Reshaping a nanobody against a RiboL-PSP-HEPN domain-containing protein

The nanobody covered a mostly helical surface of a RiboL-PSP-HEPN domain-containing protein from Micrococcales, where aromatic and aliphatic side chains lay among many acidic ones. All structures here were computed, and the effect of each swap was inferred from them rather than measured.

Target sequence: MLRPLILLIEEPEGVSAEALGWLCRLLVVRSCGHLEQTVKHCLRGYVQEKSGGYVRSFSLTWLEKSRNPTPDALSGVLGRFDMSLSDDWIAFLAENDSLLHDDLSALVNMRNRIAHGENEGLKRERALKLAYSTLAIADWWITSFNPLQRF

Starting nanobody: EVQLVESGGGLVEAGGSLRLSCVASGLTFSANLMAWFRQVPGQEREFVSHIDGFGIKTYYADSVKGRFTISRDNAKNAMYLQMNELKPDDTAVYYCAAHRGPWIGDRGPGSYDFWGQGTQVTVSS

In silico complex, binder last:
Amino acid sequence: MLRPLILLIEEPEGVSAEALGWLCRLLVVRSCGHLEQTVKHCLRGYVQEKSGGYVRSFSLTWLEKSRNPTPDALSGVLGRFDMSLSDDWIAFLAENDSLLHDDLSALVNMRNRIAHGENEGLKRERALKLAYSTLAIADWWITSFNPLQRF
Amino acid sequence: EVQLVESGGGLVEAGGSLRLSCVASGLTFSANLMAWFRQVPGQEREFVSHIDGFGIKTYYADSVKGRFTISRDNAKNAMYLQMNELKPDDTAVYYCAAHRGPWIGDRGPGSYDFWGQGTQVTVSS
Repeated sequence: MLRPLILLIEEPEGVSAEALGWLCRLLVVRSCGHLEQTVKHCLRGYVQEKSGGYVRSFSLTWLEKSRNPTPDALSGVLGRFDMSLSDDWIAFLAENDSLLHDDLSALVNMRNRIAHGENEGLKRERALKLAYSTLAIADWWITSFNPLQRF
Repeated sequence: EVQLVESGGGLVEAGGSLRLSCVASGLTFSANLMAWFRQVPGQEREFVSHIDGFGIKTYYADSVKGRFTISRDNAKNAMYLQMNELKPDDTAVYYCAAHRGPWIGDRGPGSYDFWGQGTQVTVSS
């Protein structure tokens, strides 16, 4: 449910500076969570389609583990399935002078800092930039792992 | 290689309508905020409208607000500009542009990294 929060932060009329600061931090936390769930659902769907029996059960249990969705962590997960998936992910993040790579790294770092009580001044523009980059990254996962849903 | 190809330009009488299309290739479309600019010969390119990577927020130049509508279809890698109530002052070459990210803080042409070849729109009085 990122869209309503993004719109509120884009159009912050009547929102105090303090409240806007909390909304921006919430947006970062929710953006990171959205990507985590997107990745998890894409990988679960792939495993459910391509496997069965005890292999499926084992693989799904392994996928339940919480992971920070950093560029490298996700490259590692994809590489366990197939190196070409990891290569595709790396190539995607390198587009546009690595803008999405850098924003994903910043998103995870900022989420971890917020979780540890570091309430540094997160500005509206930065929160929006990270959230929109998250949506683009999530879209890549959905598109890359659900090609059959396009037919 | 990134390519942006505009279409839908032409000659139209004042008060008429046109719909411009921009089809993109060589990029991950939803990772790019898209924009329309226009240019009259001898003048700088003028911002018309932009739309973020997911169509959450759109912006319009004051001169076109209420008359023009930007939209995008990420499944077709396409962006559109519906131009209604056209005026002779709308006569220009219209350019499709893309920013390297899905969101932009600054609307100037220097913030856009990829450009189409343009399509001519001529509005006769």

Residues were numbered sequentially along each chain, not by an antibody scheme. Each mutant was made from the template, meaning the best design so far, and compared with it.

Mutant 1. G55A in CDR2 was paired with P102E in CDR3. The backbone of G55 had hydrogen-bonded to target R3, and P102 had rested on target Y132. Once these swaps were made, the predicted interaction was severely undermined, and no reliable binding arrangement emerged. A methyl group may have crowded the CDR2 turn, or a carboxylate may have suited the tyrosine ring poorly.

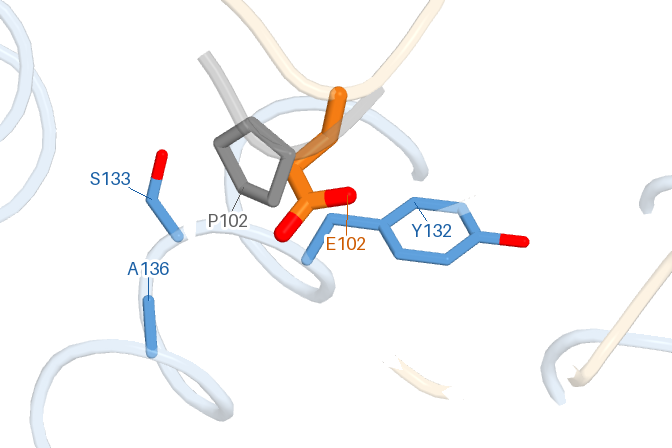
P102E is shown near target Y132, S133 and A136, with the old side chain gray, the new one orange and target residues blue. In every panel, a dashed line is a polar contact in that particular model; the text goes by what most predictions agree on, which may be fewer bonds.

Mutant 2. The swaps were T28N in CDR1 and K57R in CDR2. T28 had touched target F92 and hydrogen-bonded to target E95, while K57 had formed a salt bridge with target E11. The binder bearing both was predicted to engage the target less tightly than the template did. N28 lost the hydrogen bond, whereas R57 bridged to both E10 and E11 of the target. The added charge pair apparently brought too little to compensate.

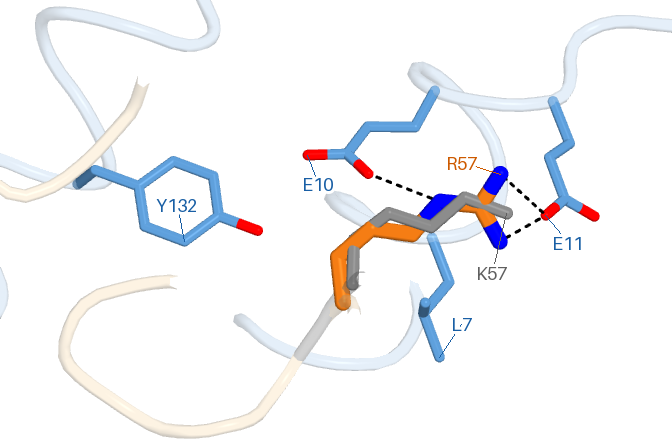
K57R is shown with target L7, E10, E11 and Y132.

Mutant 3. I56L in CDR2 came with G101D in CDR3. I56 had nestled among target R3, I6, L7 and Y132, and G101 had grazed target L99. The modelled interaction lost much of its strength against the template, and the nanobody could not be placed with confidence. Leucine's different branching may have fitted badly, or aspartate may have been unwelcome beside a hydrophobic residue.

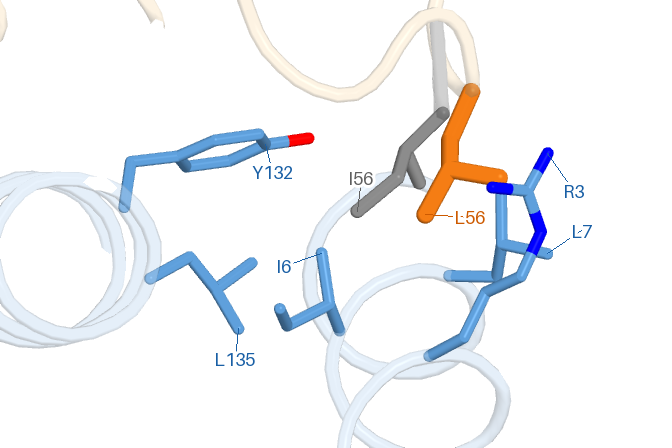
I56L is laid onto the template's pose, among target R3, I6, L7 and Y132.

Mutant 4. S30T, D52S and F114Y altered each CDR in turn. S30 had hydrogen-bonded to target D139, D52 had done so to target Y132 while lying near the like-charged target E10, and F114 had brushed target N96. Considered together, the swaps tended to worsen predicted binding. T30 traded its hydrogen bond for contact with target A136, S52 kept the bond to the tyrosine, and Y114 stayed peripheral. Binder W103 also lost contact with target K129. These losses may have outweighed any relief of charge repulsion.

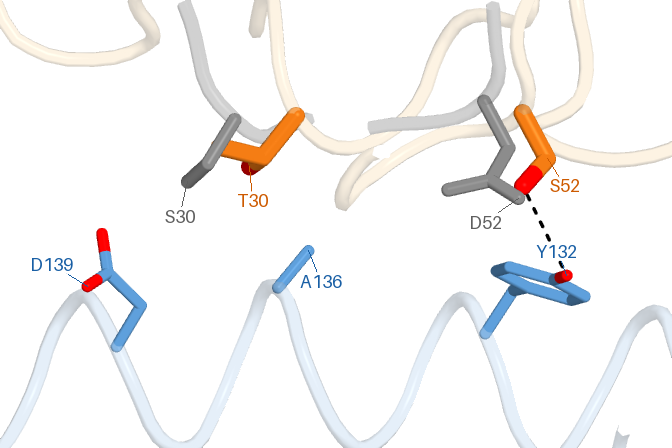
D52S and S30T are shown with target Y132, A136 and D139.

Mutant 5. N32H in CDR1 accompanied R100K in CDR3. N32 had only skimmed target N96, while R100 had contacted it, with a backbone hydrogen bond, and formed a salt bridge with target D97. With these swaps, affinity was expected to increase, and the mutant became the template. H32 hydrogen-bonded to target N96. K100 kept the backbone bond and reached target L99, though it lacked the salt bridge in this model. Either swap could have improved the fit along this stretch.

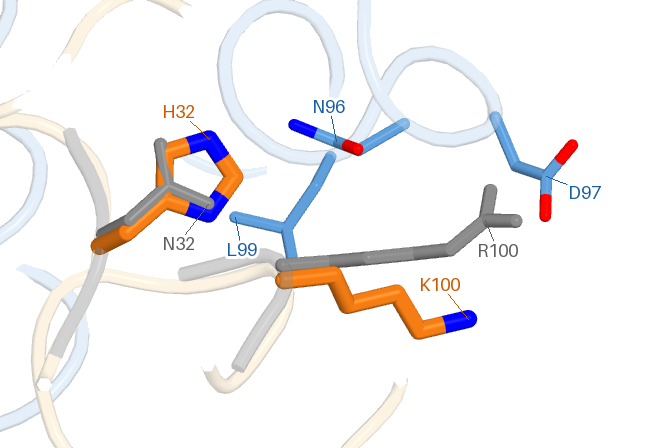
R100K and N32H are shown with target N96, D97 and L99.

Mutant 6. This mutant combined T28F, T58P in CDR2, and P102A. T28 had contacted target F92 and E95, T58 had had no lasting partner, and P102 had leaned on target Y132. The set was favorable for predicted binding and was carried forward as the new template. F28 gave up a hydrogen bond but lay against target F92, D139 and W140. A102 still touched the tyrosine, and P58 stayed off the interface. Burying a ring beside two aromatic residues was the likeliest benefit, although the proline changes may also have adjusted the loops.

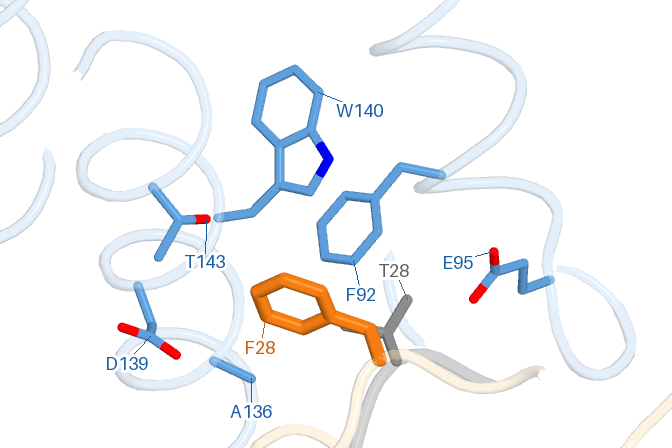
T28F is shown with target F92, E95, D139 and W140.

Mutant 7. I56T and Y59W in CDR2 were joined by K100R. I56 had sat among target R3, I6, L7 and Y132, and Y59 had just reached target E10. In this template, K100 had touched target N96 and L99 and formed a salt bridge with target D97. Once the swaps were made, the computed interaction was greatly weakened. The nanobody shifted, leaving T56 faintly touching target L99, and W59 and R100 without stable partners. Binder D52 lost its bond to target Y132. Since arginine at 100 had supported the original pose, the smaller, polar threonine was a likelier cause, though the bulky tryptophan could have contributed.

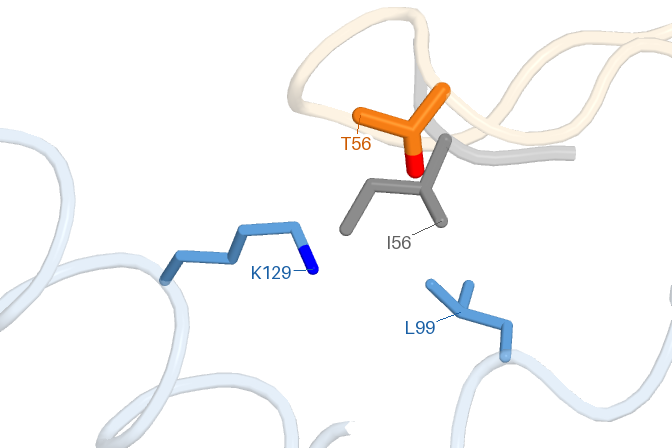
I56T is shown near target L99 and K129, with the old binder laid onto the new pose.

Mutant 8. F28R was paired with K100R. F28 had covered target F92, D139 and W140, and K100 had met target N96, D97 and L99. The binder bearing these arginines was modelled as engaging less tightly than the template. R28 kept both aromatic neighbors and formed a salt bridge with target E95. R100 hydrogen-bonded to target N96 but made no salt bridge, and binder H32 and Y59 gained hydrogen bonds. The new polar contacts seemingly could not replace what the ring or the lysine had supplied.

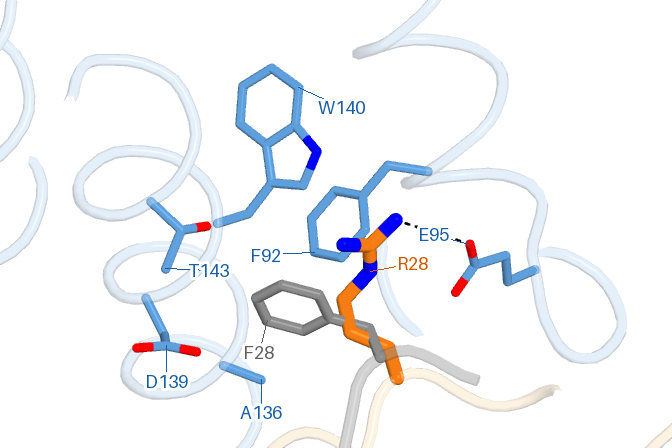
F28R is shown with target F92, E95, D139 and W140.

Mutant 9. The swaps were K57G and G101F. K57 had lain against target L7 and paired with target E11, while G101 had lightly touched target L99. The predicted interaction lost a great deal of strength against the template. The nanobody moved, neither new residue held a contact, and binder W103 lost a hydrogen bond to target E10. Removing the lysine may have released an anchor, or phenylalanine may have found no room where glycine had fitted.

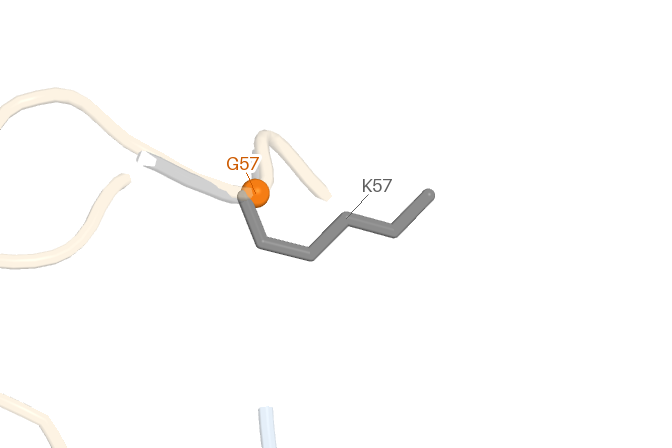
K57G is shown with the old binder laid onto the new pose and no target residue close enough to draw.

Mutant 10. F54E in CDR2 came with K100Y and F114Y. F54 had pressed against target L135, A136 and D139, with its backbone bonded to target R3. K100 had paired with target D97, and F114 had grazed target N96. Taken together, the swaps tended to worsen computed binding sharply, and no trustworthy pose was found. Adding a negative charge and removing a positive one, each beside a target aspartate, probably clashed with this acidic surface.

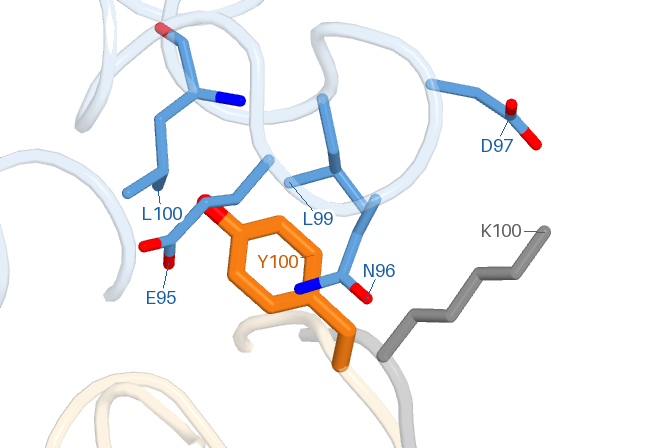
K100Y is laid onto the template's pose, beside target N96, D97 and L99.

Mutant 11. F28T restored the original threonine, alongside R107L in CDR3. F28 had rested on target F92, D139 and W140, whereas R107 had made no persistent contact. With this pair, affinity was expected to decrease. T28 regained its hydrogen bond to target E95 but kept only target F92 of the ring's partners, and H32 bonded to target N96. L107 stayed off the interface, so the result suggested, without isolating it, that aromatic packing at 28 was worth more than these hydrogen bonds.

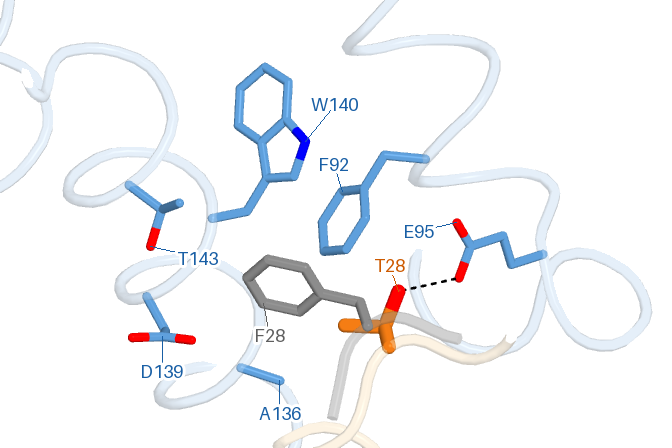
F28T is shown with target F92, E95, D139 and W140.

Mutant 12. D52Q, F54R and I56Y all fell in CDR2. D52 had bonded to target Y132, F54 had covered target L135, A136 and D139, and I56 had contacted target R3, I6, L7 and Y132. The combination was highly unfavorable for predicted binding and left the nanobody's position uncertain. Longer or bulkier polar side chains probably disrupted a closely fitted, largely hydrophobic patch.

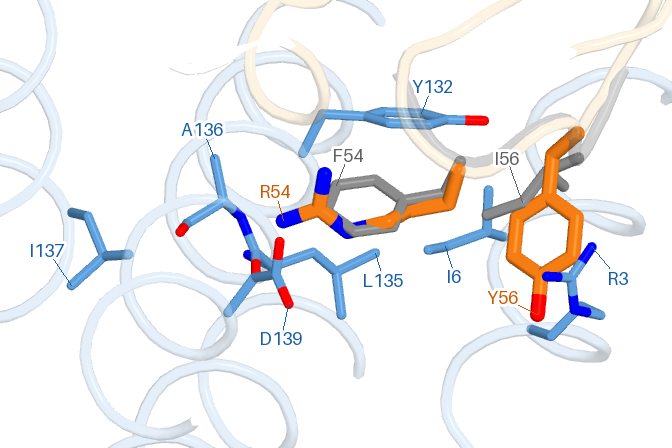
F54R and I56Y are laid onto the template's pose, near target R3, I6, Y132, L135 and D139.

Mutant 13. This mutant carried F28L, D52E and G101R. F28 had met target F92, D139 and W140, D52 had bonded to target Y132, and G101 had skimmed target L99. Once the swaps were made, the modelled interaction was badly undermined, with no dependable pose to explain why. Leucine may have packed less well, glutamate may have come nearer target E10, or arginine may have crowded CDR3.

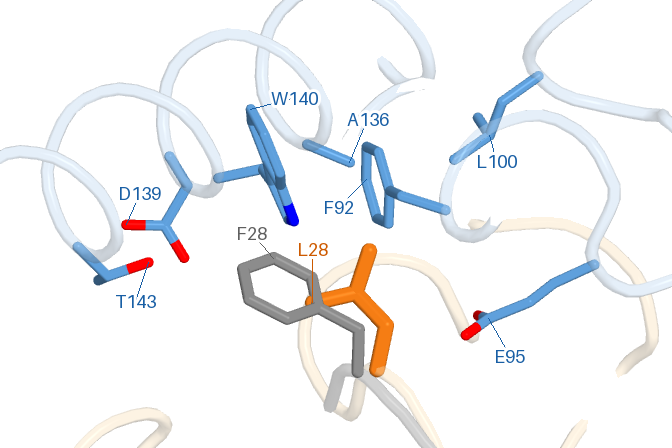
F28L is laid onto the template's pose, beside target F92, D139 and W140.

Mutant 14. F54M was combined with Y59I. F54 had contacted target L135, A136 and D139 and made a backbone bond to target R3, while Y59 had brushed target E10. The binder bearing both was predicted to engage about as tightly as the template, which was retained. M54 lay against target Y132 and L135, and I59 had no regular partner. Methionine probably preserved enough hydrophobic contact to stand in for the ring.

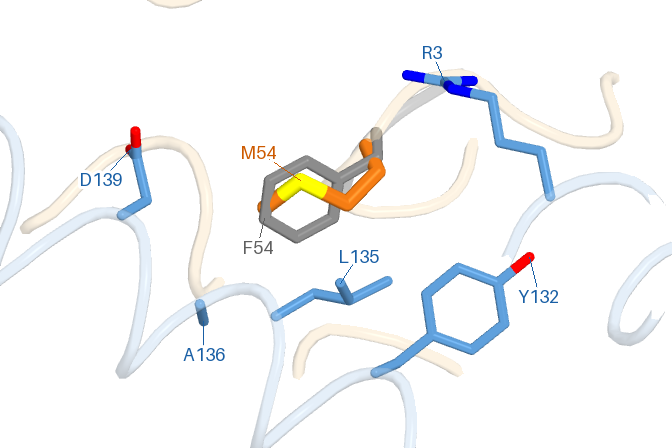
F54M is shown with target R3, Y132, L135, A136 and D139.

Mutant 15. A31G and H32Y in CDR1 accompanied G55P. The old contacts had all been light: A31 with target L100 and A136, H32 with target N96, and G55 with target R3. The computed interaction fell far below the template's in strength, and no clear pose remained. Proline may have forbidden a backbone shape that glycine allowed, though the CDR1 swaps could also have been responsible.

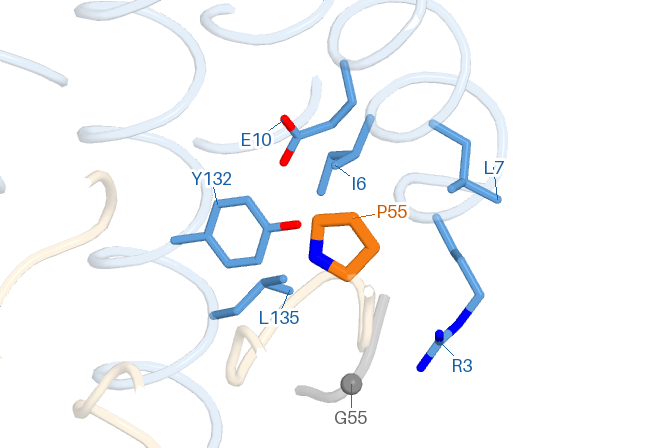
G55P is laid onto the template's pose, near target R3, I6, L7 and E10.

The best design was mutant 6, which carried T28F, N32H, T58P, R100K and P102A. It had a confidently modelled interface and was predicted to bind far better than the starting nanobody.

Final nanobody: EVQLVESGGGLVEAGGSLRLSCVASGLFFSAHLMAWFRQVPGQEREFVSHIDGFGIKPYYADSVKGRFTISRDNAKNAMYLQMNELKPDDTAVYYCAAHKGAWIGDRGPGSYDFWGQGTQVTVSS

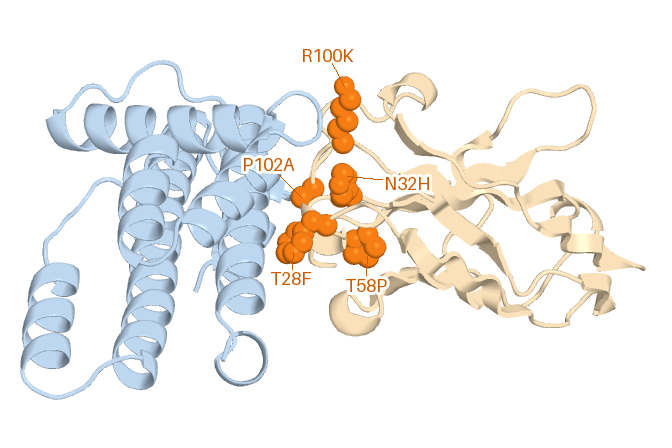
The final complex is shown with the target pale blue, the binder pale orange and the side chains that differ from the start as orange spheres.

The predictions favored a binder with an aromatic ring at 28 against target F92 and W140, a hydrophobic side chain at 54 (phenylalanine or methionine) against target L135, and isoleucine at 56 beside target I6 and L7. Binder D52, A102 and the never-swapped W103 gathered around target Y132. The target's acidic residues D139, E11 and D97 were met by serine at 30 and lysines at 57 and 100, respectively.

The predictions disfavored mutants with charge at 54, polar residues at 28 or 56, or replacements for the glycines at 55 and 101, although such swaps always came with others. Extra hydrogen bonds and salt bridges did not ensure a gain, and the favored designs kept their hydrophobic packing intact.